Designing a minibinder for a LysR substrate-binding domain

The starting design is a 66-residue minibinder with three strands and a helix, set against a LysR substrate-binding domain-containing protein from Betaproteobacteria. Its second strand pairs with a target strand, while its helix and sheet enclose a largely hydrophobic face of a target helix. All structures here are models, so every effect on binding is a prediction rather than a measurement.

Target sequence: MPETHVAWTLCETRSVLVASPDYLQRRGAPADPQALAGHDCLGYRRAGGVLSWRFEPAGGGAQVSVPTRGCFAANNSEALREAAIGGLGLAVLSDFTAQRALLDGLLVPVLPDWRPVGLFGDSLCAIRPYSPTVPKAVQVFVAWLREALKEGFPLPR

Starting binder sequence: MKVAVKFEAENISSLKMSQEDAEKIAKVAFAEGKDEVKVLLAFPVEEATNDGYEYGYATLTVKKEN

Here is the predicted structure of the unmutated complex.
Amino acid sequence: MPETHVAWTLCETRSVLVASPDYLQRRGAPADPQALAGHDCLGYRRAGGVLSWRFEPAGGGAQVSVPTRGCFAANNSEALREAAIGGLGLAVLSDFTAQRALLDGLLVPVLPDWRPVGLFGDSLCAIRPYSPTVPKAVQVFVAWLREALKEGFPLPR
Amino acid sequence: MKVAVKFEAENISSLKMSQEDAEKIAKVAFAEGKDEVKVLLAFPVEEATNDGYEYGYATLTVKKEN
Repeated sequence: MPETHVAWTLCETRSVLVASPDYLQRRGAPADPQALAGHDCLGYRRAGGVLSWRFEPAGGGAQVSVPTRGCFAANNSEALREAAIGGLGLAVLSDFTAQRALLDGLLVPVLPDWRPVGLFGDSLCAIRPYSPTVPKAVQVFVAWLREALKEGFPLPR
Repeated sequence: MKVAVKFEAENISSLKMSQEDAEKIAKVAFAEGKDEVKVLLAFPVEEATNDGYEYGYATLTVKKEN
């Protein structure tokens, strides 16, 4: 059988579409997901593909998927965050990646009536392979993590 | 008998640990005969699928410095 792991859910997490205020001053804010076609969309580089972003309305409803374009790609979310702060375009980031930049005003939410979906899961977990006994140091570390993250990564608003 | 201790994290820039908390966790590891303790986090990656999750992983470490 495939491996079994023990997992501790630490918090919920969610995605947010962001851009710098400077980028939005230059390019205007998109009014809906279809408007992303006229924007620089910062994405992960994957072999052989156009990156599509998927959104659902904040109040619920049908998801929409839009192809994205941009001249910048990175291999991790912190690099995408820094490129977005530098005004290179729009990025979809997890809350734990974007939180500080949003709190400091370096990034602002874009398309706030739409929620990015399908790029990231909705939980942050601690994991380890199953064992009959979990070391006490791990138990104390996980207990610390649960307390430190009990409110997740609240975004400003 | 003073041992320097540090907390290291990747890909979760908002997560910080005070020196006091790092020392408390490290002391438990030391009592178990270890110089460190690691916890693996699974966090969302660029794409998730219906068969399961695609996760990025980060190792959080509290360890003796040196």

Binder L40 and A42 make backbone hydrogen bonds with target I127 and C125. Binder F7, M17, I25 and V39 gather around target F141, with M17 and I25 also reaching target W144. Each mutant is built from and compared with the working design, the best so far. Replacements always refer to the binder.

1. I25Y+E47L+L60F. Binder I25 lies against target F141 and W144, L60 meets target F141 and L145, and E47 grazes target R46. The mutant is computed to be strongly unfavorable. No reliable binding arrangement emerges. Two larger rings may crowd target F141, although the replacements cannot be judged separately.

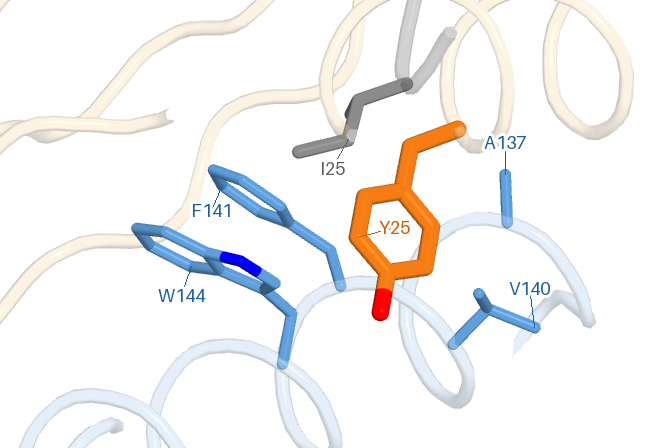
I25Y beside target A137, V140, F141 and W144, with the old side chain gray, the new one orange and target residues blue. Dashes in these pictures mark polar contacts in a single prediction; some don't hold up in repeat predictions, and the text doesn't count them.

2. M17Q+E32L. Binder M17 rests on target F141 and W144, and E32 hydrogen-bonds to the backbone of target K136 and A137. Together the replacements are computed to be highly unfavorable. The binder's placement becomes uncertain, perhaps because an amide suits the aromatic patch poorly or because leucine fits badly in a polar site.

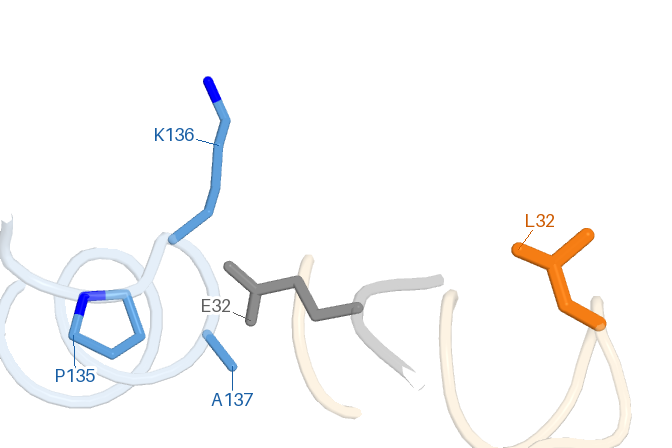
E32L near target P135, K136 and A137, with the mutant overlaid on the earlier design's pose.

3. E32D+L41V. Besides its hydrogen bonds, binder E32 leans on target P135 and K136, while L41 touches target A126. The computed effect is neutral. The shorter D32 keeps no lasting contact, and V41 reaches target L10 and L124. The glutamate's bonds therefore look dispensable, unless the valine compensates.

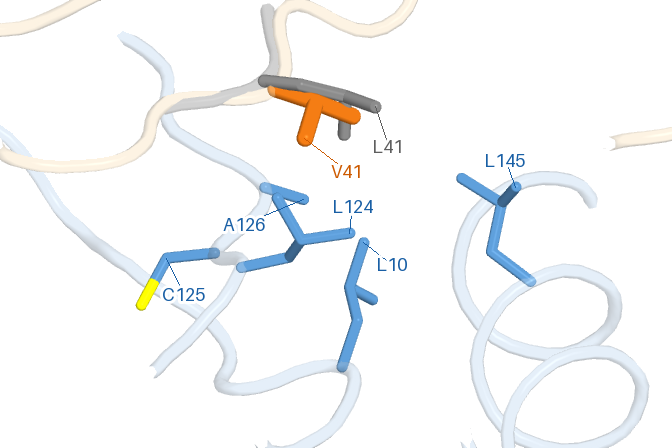
L41V among target L10, L124, C125, A126 and L145.

4. E32L+V39W. Binder E32 bonds to the start of the target helix, and V39 sits against target F141 and L145. This pair is computed to be very unfavorable. L32 only brushes the target. W39 touches many target residues, including W8, I127 and V142, but binder Y57 and L60 lose their contacts. The indole may wedge the sheet away, though E32L, shared with mutant 2, is also suspect.

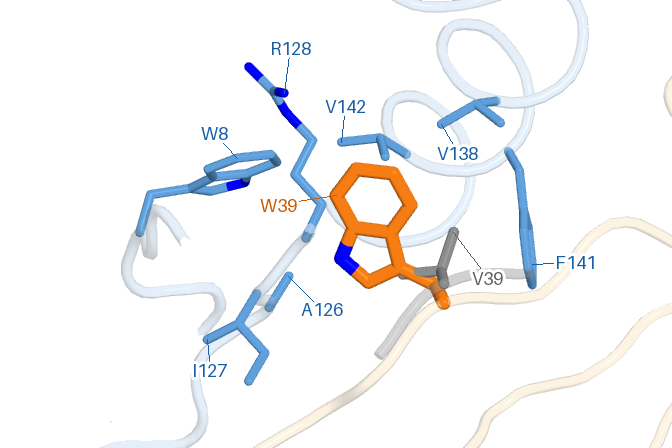
V39W amid target W8, A126, I127, R128, V138, F141 and V142.

5. L60G+V62A. Both original side chains contact target F141, and L60 also meets target L145. Trimming them is computed to be neutral. G60 scarcely reaches the target and A62 has no stable contact, while binder N11 gains a hydrogen bond to target E78. Bulk here appears optional.

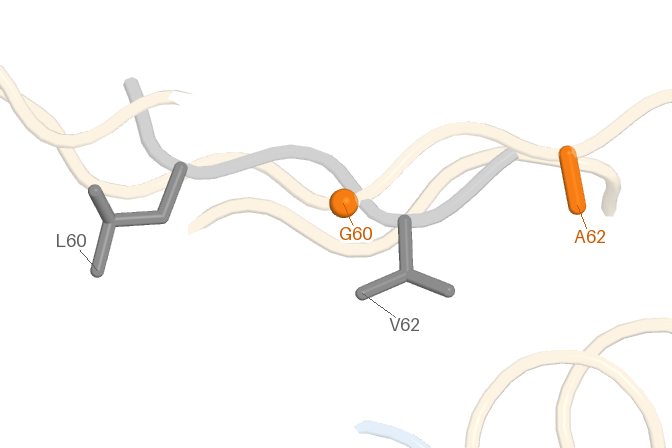
L60G+V62A, with the old binder overlaid on the new pose.

6. L41I. Binder L41, in the pairing strand, rests on target A126. The computation shows essentially no change. I41 keeps that contact and adds target L124, suggesting that similar aliphatic side chains are interchangeable here.

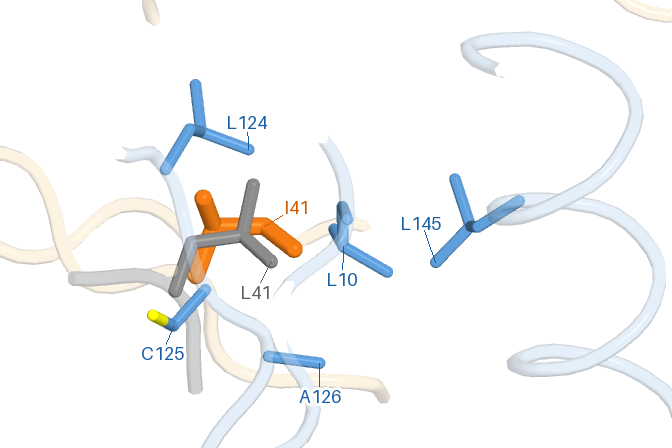
L41I beside target L10, L124, C125, A126 and L145.

7. M17I. In the loop before the binder's helix, M17 spans target F141 and W144. The replacement is computed to be favorable and enters the working design. I17 contacts only target W144, and binder S13 gains a hydrogen bond to target E78. A compact, branched hydrophobe may steady the loop better than flexible methionine.

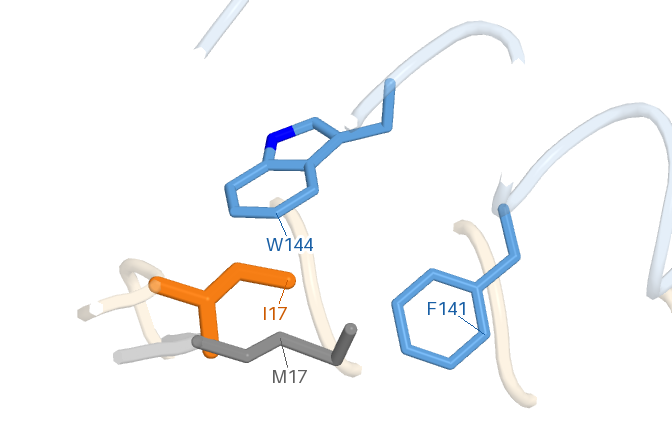
M17I next to target F141 and W144.

8. F7W+L41I. Binder F7 reaches target F141 from the first strand, and L41 now touches target L124 and A126. The combination is computed to be unfavorable. I41 preserves its contacts, but W7 has no consistent partner, and binder I12 and S13 lose backbone bonds to target E78. Since L41I alone was neutral earlier, the larger ring is the likelier cause.

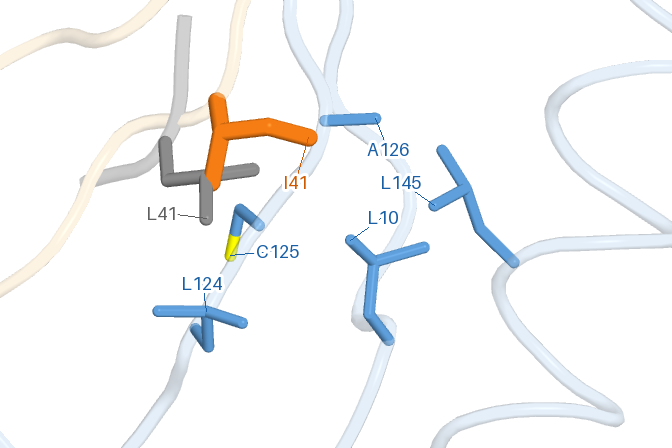
L41I with target L10, L124, C125, A126 and L145.

9. I17K+L41A+Y55K. Binder I17 covers target W144, L41 meets target L124 and A126, and Y55 touches target M1. The result is computed to be strongly unfavorable. The model finds no dependable pose. Exchanging hydrophobic groups for two charges and a methyl plausibly removes too much packing.

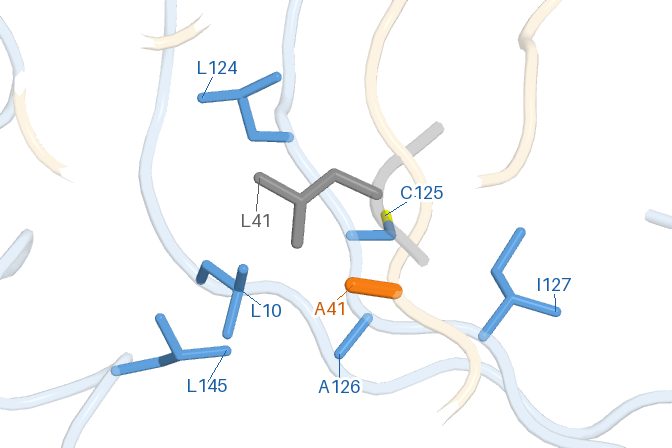
L41A near target L10, L124, C125, A126, I127 and L145.

10. F43H+E47D+E65V. Binder F43 lies on target F96 and L124, E47 skims target G118, and E65 has no regular partner. This mutant is computed to be favorable, and all three replacements are kept. H43 contacts target F96 and F120, D47 grazes target R46, and V65 stays uninvolved. Binder N11 gains backbone bonds to target E78 and T97, while I12 and S13 lose their bonds to that glutamate. A smaller, more polar ring may suit the site, but its contribution is not isolated.

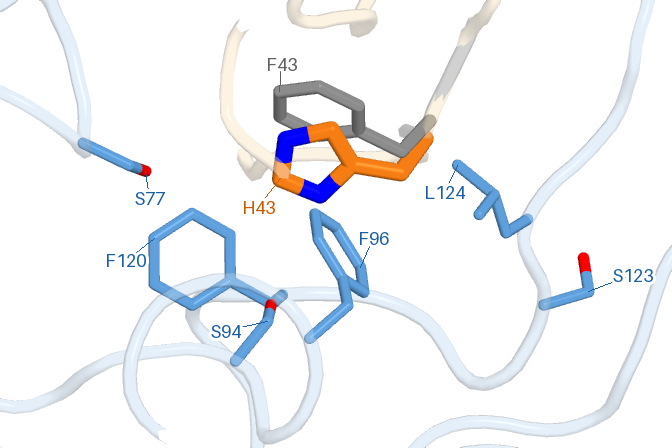
F43H among target S77, S94, F96, F120, S123 and L124.

11. E10L. Binder E10, a loop residue, hardly touches target E78. Its replacement is computed to be neutral. L10 packs against that glutamate, but binder N11 and S13 lose hydrogen bonds to target T97 and F96, respectively, so gains and losses may cancel.

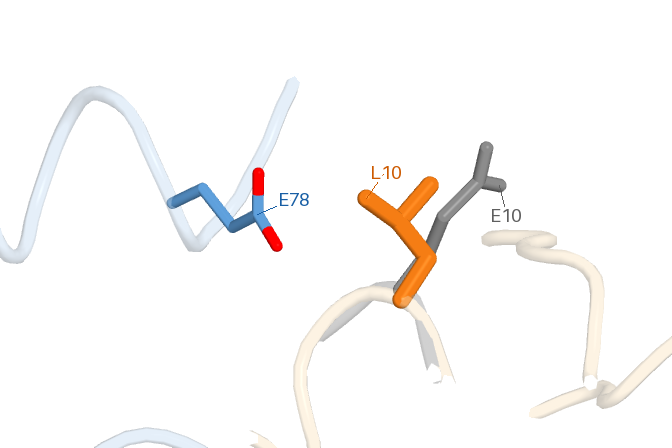
E10L beside target E78.

12. P44R+E46D. Binder P44 and E46 pair through their backbones with target G121 and L119, and E46 also forms a salt bridge with target R54. The pair is computed to be favorable and joins the working design. Both backbone bonds persist, the salt bridge disappears, and binder N11 now packs against target T97. The local contacts do not explain the gain.

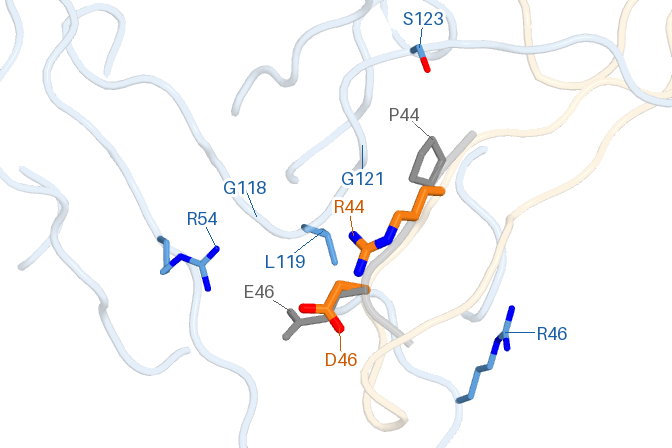
P44R+E46D near target R46, R54, G118, L119, G121 and S123.

13. S13N+I25L+D46N. Binder S13 hydrogen-bonds to the backbone of target F96, T97, Q99 and R100. I25 contacts target F141 and W144, and D46 pairs with target L119. These changes are computed to be unfavorable. N13 retains only packing on target R100, while L25 adds target V140 and N46 bonds to target G118. Losing serine's network could contribute, but so could either other replacement.

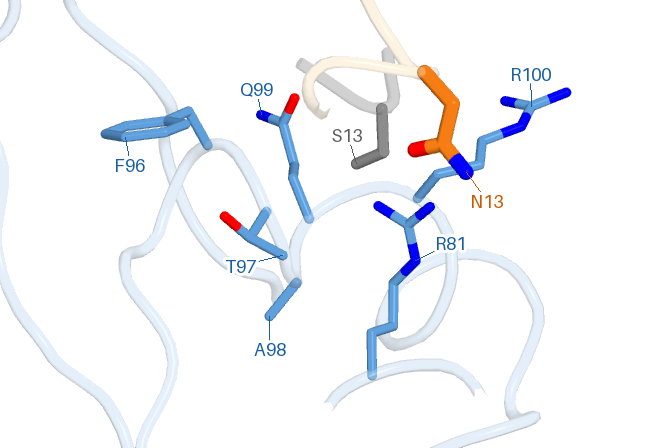
S13N beside target R81, F96, T97, A98, Q99 and R100.

14. S13D+E32D+G56F. Binder S13 and E32 both bond to target backbone, whereas G56 makes no sustained contact. Overall, the mutant is computed to be neutral. D13 trades serine's network for a salt bridge with target R81, though it lies near the like-charged target E82. D32 barely reaches the target, and F56 settles on target F96 and L124. The new interactions may offset those lost.

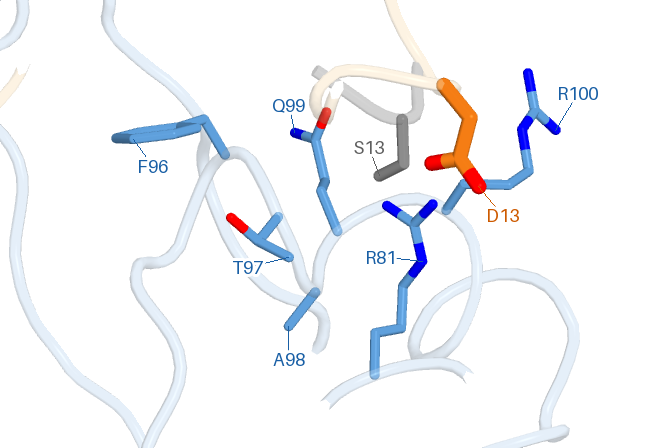
S13D beside target R81, F96, T97, A98, Q99 and R100.

15. V28I+E54D. Binder V28 contacts target K136, A137 and V140. E54 lies against target Y44 and N76 and hydrogen-bonds to target S77. Though conservative, the replacements are computed to be unfavorable. I28 keeps the same partners, while D54 bonds to target Y44 and S77 but loses glutamate's packing. Side-chain length at 54 may therefore matter.

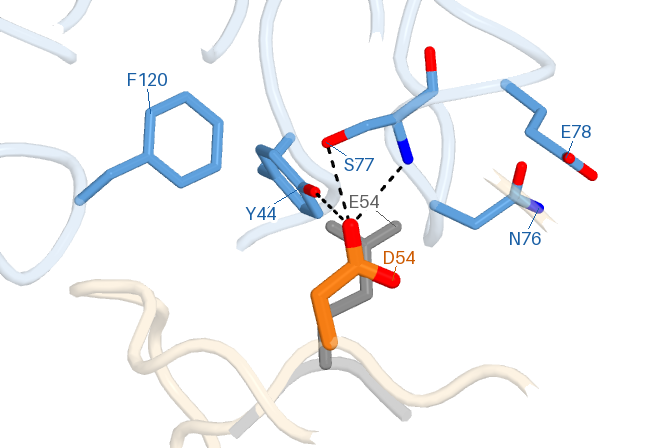
E54D among target Y44, N76, S77, E78 and F120.

16. S14L+A42Y+D46W. Binder S14 hydrogen-bonds to target Q99 and R100, while A42 and D46 pair with target C125 and L119. The bulkier mutant is computed to be unfavorable. Y42 adds target M1 and W46 adds target F120, but L14 loses serine's bonds, and binder N11 leaves target T97. Extra packing apparently fails to repay the disturbed polar loop.

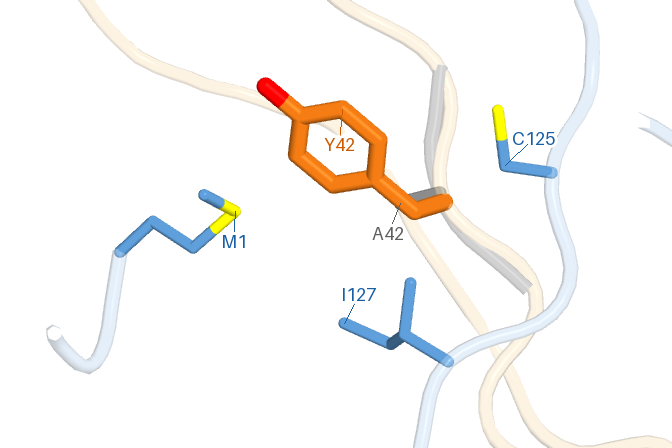
A42Y next to target M1, C125 and I127.

17. K16R+I17F+E54A. Binder K16 sits near the like-charged target R100, I17 rests on target W144, and E54 engages target Y44, N76 and S77. This mutant is computed to be strongly unfavorable. R16 grazes target W144 and F17 still packs there, but A54 merely brushes target Y44. Lost glutamate contacts would agree with mutant 15, although the larger ring at 17 may also interfere.

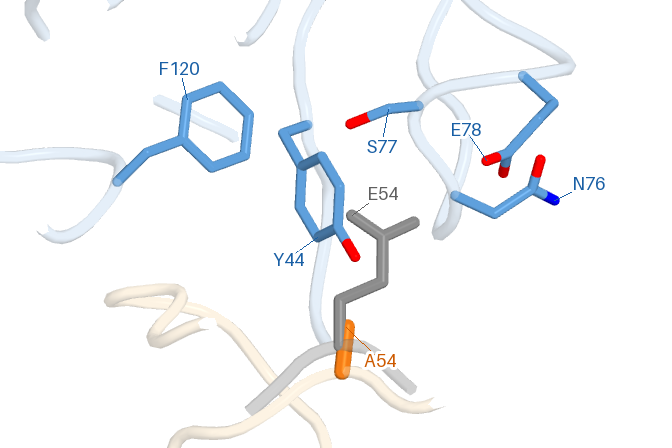
E54A near target Y44, N76, S77, E78 and F120.

The best design overall is mutant 12, carrying M17I+F43H+P44R+E46D+E47D+E65V. It is computed to be far more favorable than the start, with a confidently modeled interface.

Final binder sequence: MKVAVKFEAENISSLKISQEDAEKIAKVAFAEGKDEVKVLLAHRVDDATNDGYEYGYATLTVKKVN

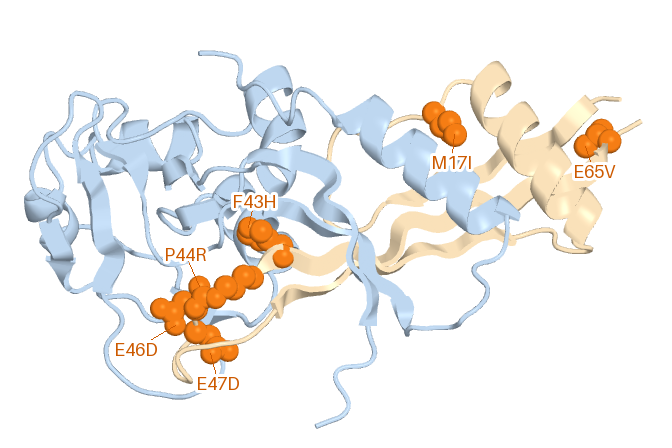
The final complex, with the target pale blue, the binder pale orange and side chains that differ from the start as orange spheres.

For this target, the predictions favor moderately sized hydrophobes around target F141 and W144: binder F7, I25, V39 and I17, the only replacement that helps when tested alone. Backbone pairing at binder 40, 42, 44 and 46 holds the strand and following loop. Position 41 accepts leucine, isoleucine or valine, and H43 and D46 belong to favorable combinations. The target surface around S77 and T97 appears to suit hydrogen-bonding partners, namely binder N11, S13, S14 and a full-length E54. Binder 60 and 62 tolerate small side chains.

The predictions discourage larger aromatics at binder 7, 17, 25, 39 and 60, polar residues at 17, leucine at 32 and shortening at 54. These warnings all come from combined replacements, so each remains tentative.